Fitting a minibinder to the LigA subunit of LigAB

How does a small protein grip a surface that offers so much methionine, leucine, proline and aromatic ring, and so little charge? Such groups give few partners for hydrogen bonds, and water must be displaced from them by something of suitable shape. This is the problem posed by a mostly helical site on a bacterial protein containing the LigA subunit domain of the extradiol ring-cleavage dioxygenase LigAB.

The target sequence is: MSLNAVEKVFWEFGTDPDRIAAFRADPDGYLAPYRLEPDERDMVKRVDLKALAERGVSTLLTMMVWPMLKGPEGMPFSYLEHMNGGVMPPFPGMPPQS

The 85-residue starting binder is: DEFKKLKKEIKAALKKIKKTLKKLKKKSKKGNKREVELALFFLKWLRRQADKAKSSEFLIGILLFAIIMVNEVFEIIAKEEKKEN

In silico complex, binder last:
């Protein structure tokens, strides 16, 4: 239901990068046409992908949008840290720091 | 030139991942085709980042993210097959 709306938002970010710029310029205006619950809208605005994934948003969608929204620098590590509650998880495939 | 070599190898690895995902999409049930299609969209974006990459660490990060993504696709498919049992 509203989960489909969150996933539609993310799908459209991934397929049309100009939408990300529009979203950044006016998040509430950009999100208004989507049938988002208020807490879902807030999570999208915060880019709280962990919370959205816990509600059942596709992990693949969260992987795709994270570096597009937060920037590509540090992309797998910053994503993994975010999804693990701010703590870097043990590997998959990550080289040790320092 | 070590950087150029790494870039070429990582782009080749991303191409192999694309080939694997396309085969997987062909074999997948309709619901899983959407997930594999999404992975292919993201991989296209990752390949563009690899083309623009200016550091070895960033290139390696791209490949690692692609591997994490592929693992997630396989996990989703494995869950679907278990449900069908």

All structures and binding effects here are model predictions, and experiments might show otherwise. The binder meets the target with its second and third helices. Substituted residues always belong to the binder, and their contact partners to the target. Each candidate is built from and compared with the reference, the best design so far.

What happens with F58Q, which replaces a third-helix ring resting against the target's P72 and M75? The substitution is predicted to be tolerated, and the reference stays. Glutamine hydrogen-bonds to the target's E73, perhaps making up for the lost nonpolar contact.

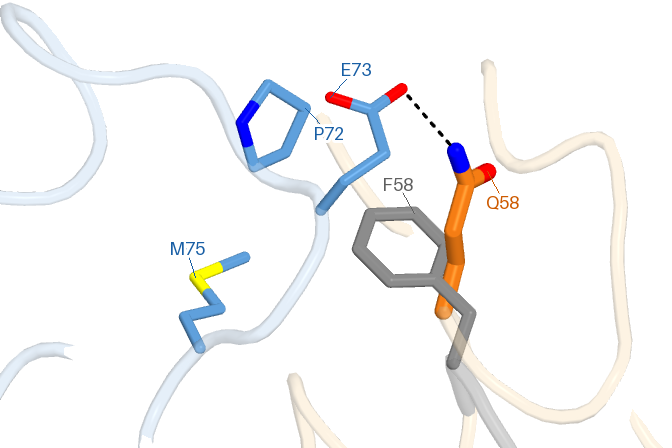
F58Q beside target P72, E73 and M75, with the old side chain gray, the new one orange and target residues blue. Only one of the repeated predictions is pictured each time, with dashes for its possible hydrogen bonds; the text counts only contacts that most of the models share.

How does I68R fare, where the third-helix isoleucine touches the target's M63 and L80? It underperforms badly in silico. The model finds no reliable placement for the binder, possibly because a long, charged side chain suits these nonpolar neighbors poorly.

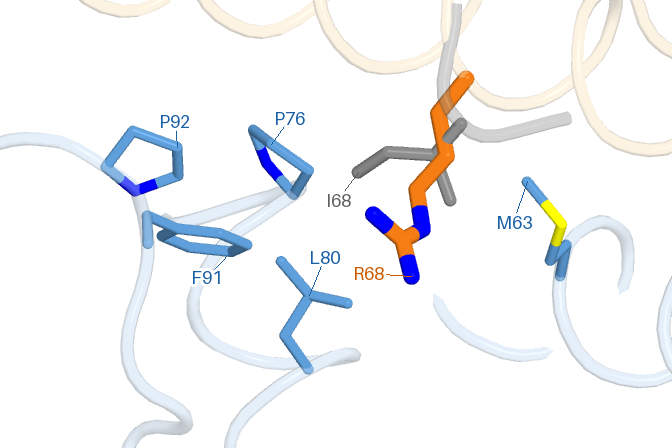
I68R with target M63, P76 and L80.

What about R34G, Q49Y and M69W together? R34 forms a salt bridge with the target's E7, while Q49 grazes P72 and M75, and M69 grazes L60 and M63. The set is predicted to be severely damaging. The binding arrangement becomes uncertain, and the lost charge pair cannot be separated from the added bulk.

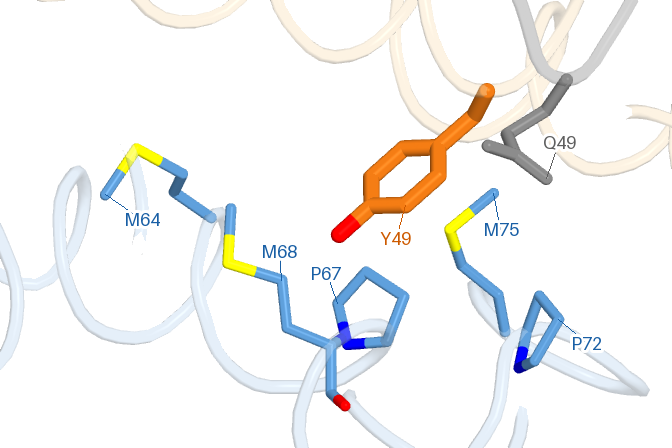
Q49Y near target P67, M68, P72 and M75.

What follows from E35V and L38S in the second helix? E35 hydrogen-bonds to the target's S58 and touches L60, and L38 nestles among W11, L60, L61 and M64. This candidate underperforms in silico. Both new residues merely brush L60, so the lost hydrogen bond and the vacated hydrophobic patch may each contribute.

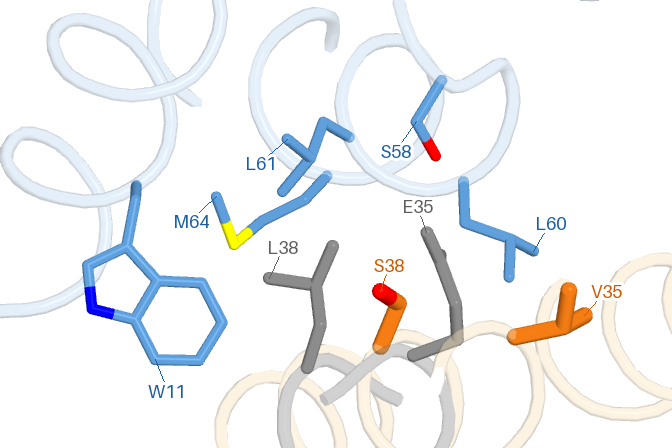
L38S and E35V with target W11, S58, L60, L61 and M64.

How does F58K compare, again removing the ring from the target's P72 and M75? The prediction is essentially unchanged, so the reference stands. Lysine forms a salt bridge with E73, suggesting that a polar partnership can stand in for the ring here.

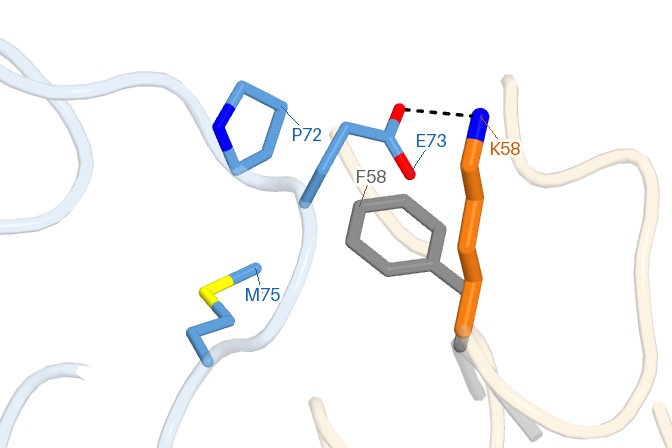
F58K with target P72, E73 and M75.

What if L46S, at a contact with the target's M75, joins I68V, at the contact with M63 and L80? The pair underperforms heavily in silico. No dependable complex emerges. Both side chains shrink and may leave gaps, though neither is tested alone.

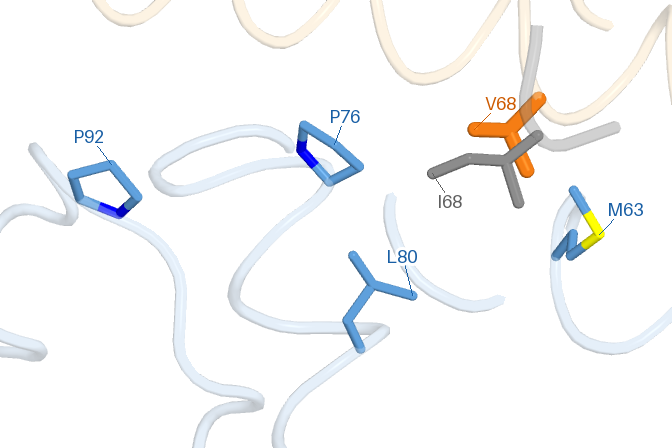
I68V with target M63, P76 and L80.

What do L38I and W45Y do? The leucine meets the target's W11, L60, L61 and M64, and the tryptophan covers P67, M68 and M75. Together they are predicted to be strongly advantageous, and this candidate becomes the reference. I38 keeps W11, L60 and L61, Y45 keeps P67 and M68, and the binder's F42 loses P67. These reduced contacts do not explain the gain.

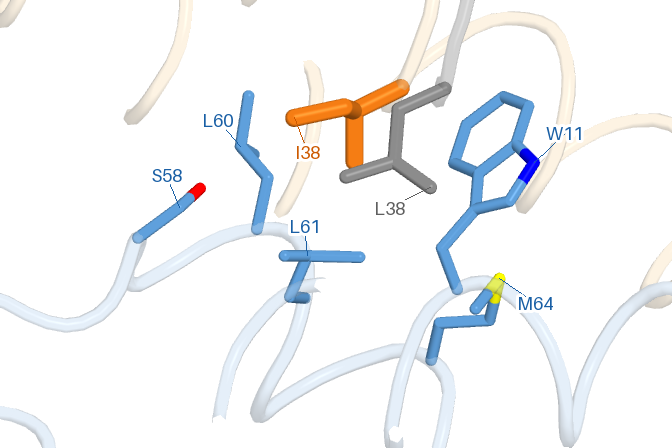
L38I among target W11, L60, L61 and M64.

Next, what of L64M and F65H in the third helix? L64 lies against the target's P76 and F77, and F65 sits among M63, P67, M75, P76 and Y79. The combination is predicted to be damaging. Methionine keeps the leucine's partners, while histidine hydrogen-bonds to the M63 backbone but loses nonpolar contact with M63 and P67. The smaller, more polar ring is the likelier cause.

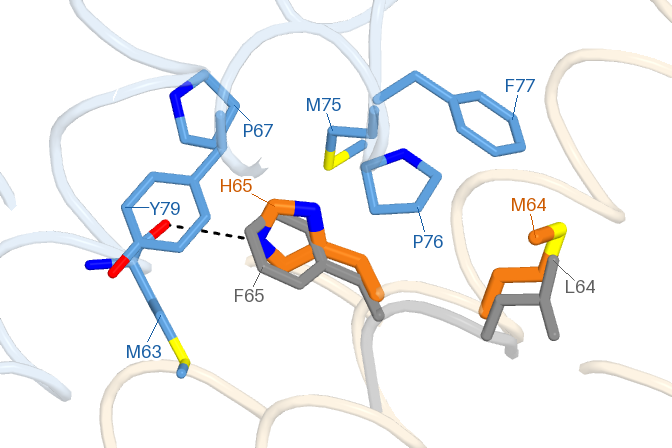
F65H and L64M with target M63, P67, P76, F77 and Y79.

Where do Y45V and I62L lead, given that Y45 rests on the target's P67 and M68 and I62 only skims M75? In silico, the candidate underperforms by a wide margin. Its position on the target is unresolved. Valine may be too short to replace the ring, although I62L could share the blame.

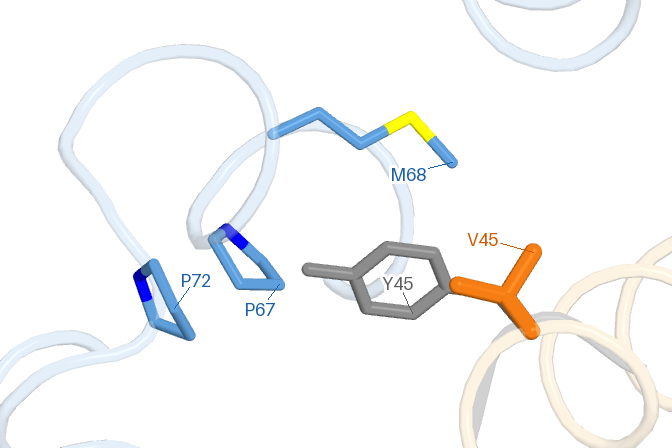
Y45V overlaid on the earlier design's pose, with target P67, M68 and P72.

What comes of E37K, G61R and E72Q? The binder's E37 has no lasting contact, G61 lightly touches the target's M75 and P76, and E72 lies against T59, L60 and M63. The trio outperforms in silico and becomes the reference. K37 reaches W11, R61 hydrogen-bonds to the backbone of E73 and M75 while lying along P76 and F77, and Q72 adds a hydrogen bond to T59. Elsewhere, the binder's E35, Y45 and Q49 gain contact with L60, M75 and P72, respectively. Any of the three substitutions could account for the benefit.

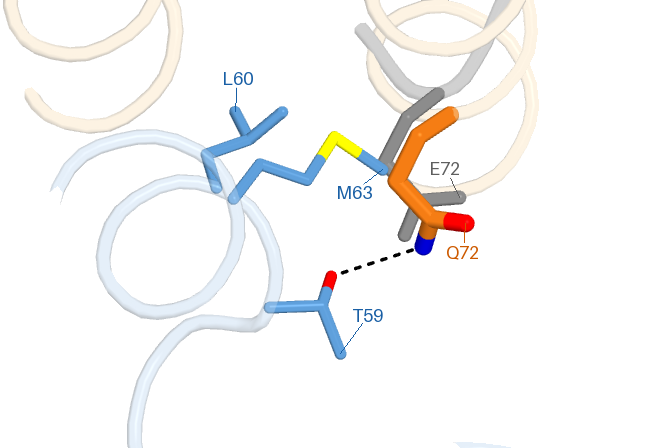
E72Q with target T59, L60 and M63.

How does F65W behave in the pocket formed by the target's M63, P67, M75, P76 and Y79? It is predicted to be highly damaging. Tryptophan retains only M75 and P76, and the binder's Y45 and M69 lose contacts too. The larger ring probably cannot seat itself as phenylalanine does.

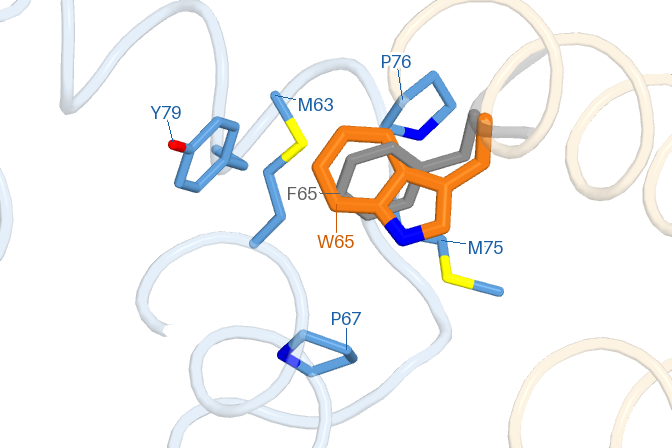
F65W with target M63, P67, M75, P76 and Y79.

And F41L, where the second-helix ring touches the target's W11, G14, T15 and M64? This substitution is predicted to be advantageous and is carried into the reference. Leucine keeps the same partners, while the binder's M69 loses M63. A smaller side chain may fit more comfortably, but the contacts alone do not show why.

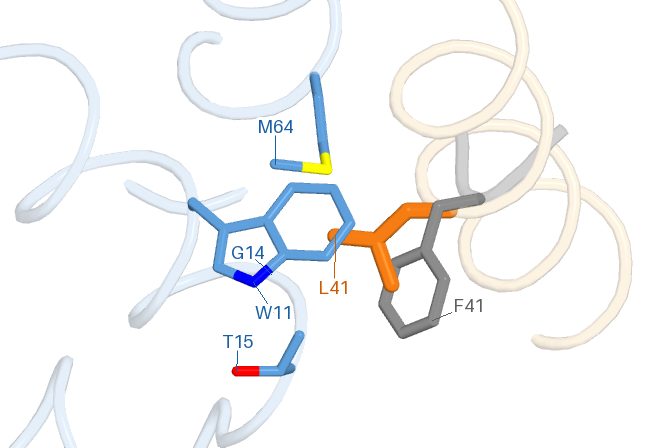
F41L with target W11, G14, T15 and M64.

What results from I38L, F42H and F58A? I38 touches the target's W11, L60 and L61, F42 touches M63 and M64, and F58 touches P72 and M75. The candidate markedly underperforms in silico. L38 misses L60, A58 makes no lasting contact, and the binder's L41 loses M64, though R34 gains W11. Histidine keeps its partners but brings polarity between methionines, one of several possible costs.

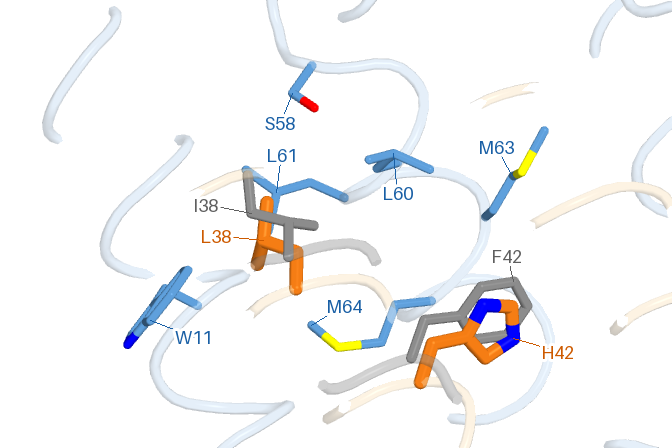
I38L and F42H with target W11, L60, L61, M63 and M64.

How do F58T and F65L perform, replacing the ring beside the target's P72 and M75 and the ring in the neighboring pocket? They are predicted to be damaging. Threonine finds no stable partner, and leucine holds M63 and M75 but not P67, P76 or Y79. Despite small gains elsewhere, the binder's L46 and Q49 also lose M75. An underfilled pocket is a plausible contributor.

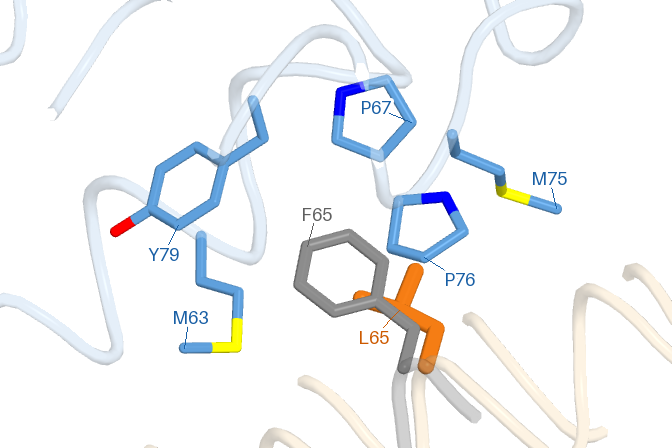
F65L with target M63, P67, M75, P76 and Y79.

What about F42E, facing the target's M63 and M64, with F58W, facing P72 and M75? A large drop follows, with the pair underperforming in silico. Both keep their partners, but the binder's L46 and Q49 lose M75 and R61 loses F77. Burying a carboxylate against methionines is probably costly, though tryptophan's part is unknown.

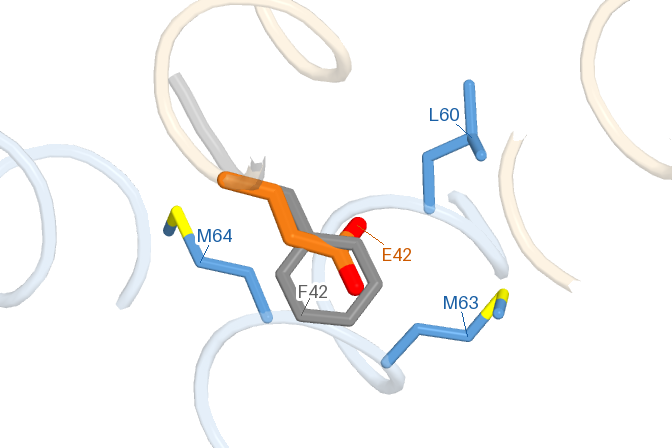
F42E with target L60, M63 and M64.

What does L64Y do at the contact with the target's P76 and F77? It is predicted to be tolerated, leaving the reference in place. Tyrosine keeps both partners, and the binder's I68 picks up M63 and G93. There seems to be room for a ring, without a clear reward.

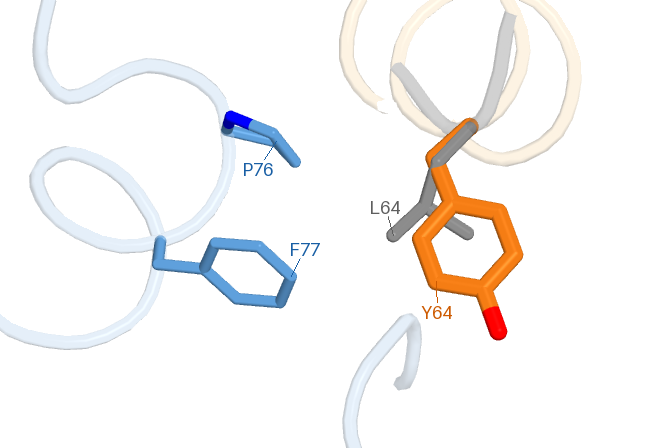
L64Y with target P76 and F77.

How do F42Y and F58E fare, in place of the rings on the target's M63 and M64 and on P72 and M75? The model predicts them to be very damaging. Y42 keeps its partners, E58 has no steady one, and the binder's L46 and Q49 lose M75. The hydroxyl may sit poorly among methionines, or the glutamate may be repelled by the target's E73.

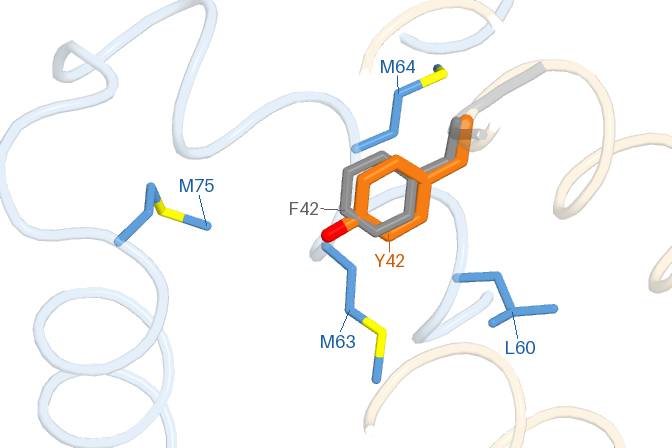
F42Y with target L60, M63, M64 and M75.

What does E35N change, where glutamate hydrogen-bonds to the target's S58? It performs about like the reference in silico and is not adopted. Asparagine only grazes L60, so that bond appears dispensable, which points toward L38S as the cause of the earlier loss with E35V.

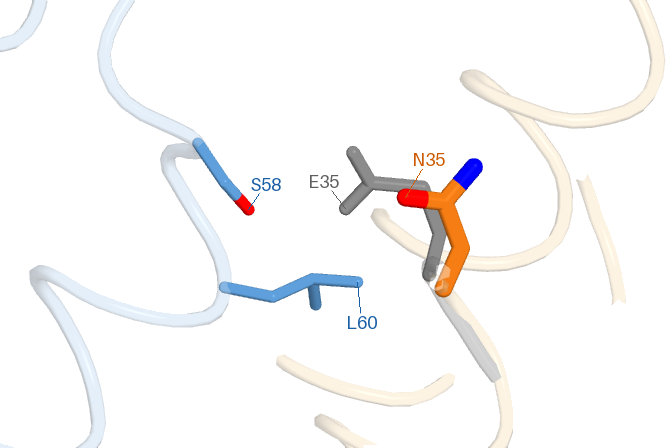
E35N with target S58 and L60.

What happens with I38Q and L46N, replacing contacts with the target's W11, L60 and L61 and with M75? The two are predicted to be deeply damaging. Q38 keeps its neighbors and hydrogen-bonds to S58 as the binder's E35 loses that bond, while N46 hardly reaches M75. Polar amides probably serve these greasy surfaces poorly, but their effects are not separated.

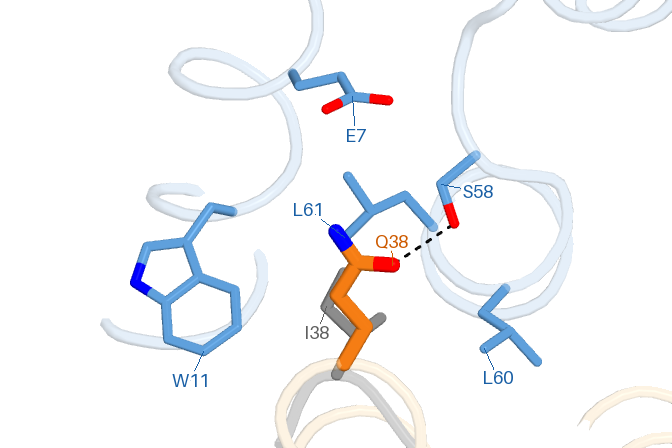
I38Q with target W11, S58, L60 and L61.

The best design carries E37K, L38I, F41L, W45Y, G61R and E72Q. It greatly outperforms the start in silico, with a confidently modelled interface.

Its sequence is: DEFKKLKKEIKAALKKIKKTLKKLKKKSKKGNKREVKIALLFLKYLRRQADKAKSSEFLIRILLFAIIMVNQVFEIIAKEEKKEN

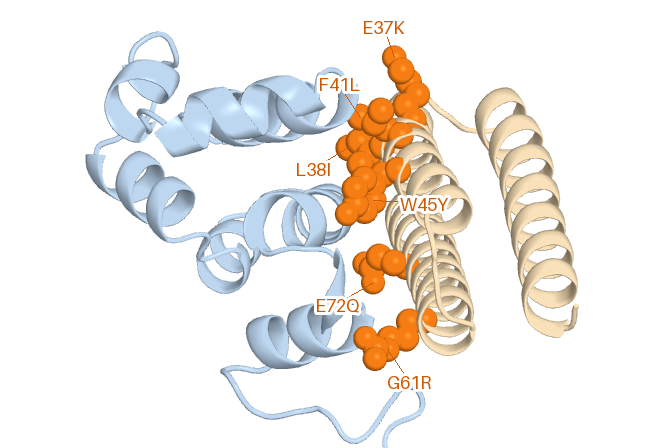
The final complex, with the target pale blue, the binder pale orange and side chains differing from the start as orange spheres.

So what does this target want? The predictions favor a closely fitted hydrophobic center. On the binder's second helix, that means I38 and L41 over the target's W11 patch, F42 against M63 and M64, Y45 over P67 and M68, and L46 against M75. On the third, it means F65 in the pocket reaching Y79, with I68 alongside and V73 and I76 against the target's L60.

Around this center, the favored design pairs R34 with the target's E7, R61 with the E73 backbone and Q72 with T59, though none is tested alone. There is latitude for asparagine at binder position 35, glutamine or lysine at 58, and tyrosine at 64. The predictions argue most directly against tryptophan at 65 and arginine at 68. Less certainly, since the evidence comes from combined substitutions, they disfavor polar residues at 38, 42 and 46 and smaller side chains at 65 or valine at 45.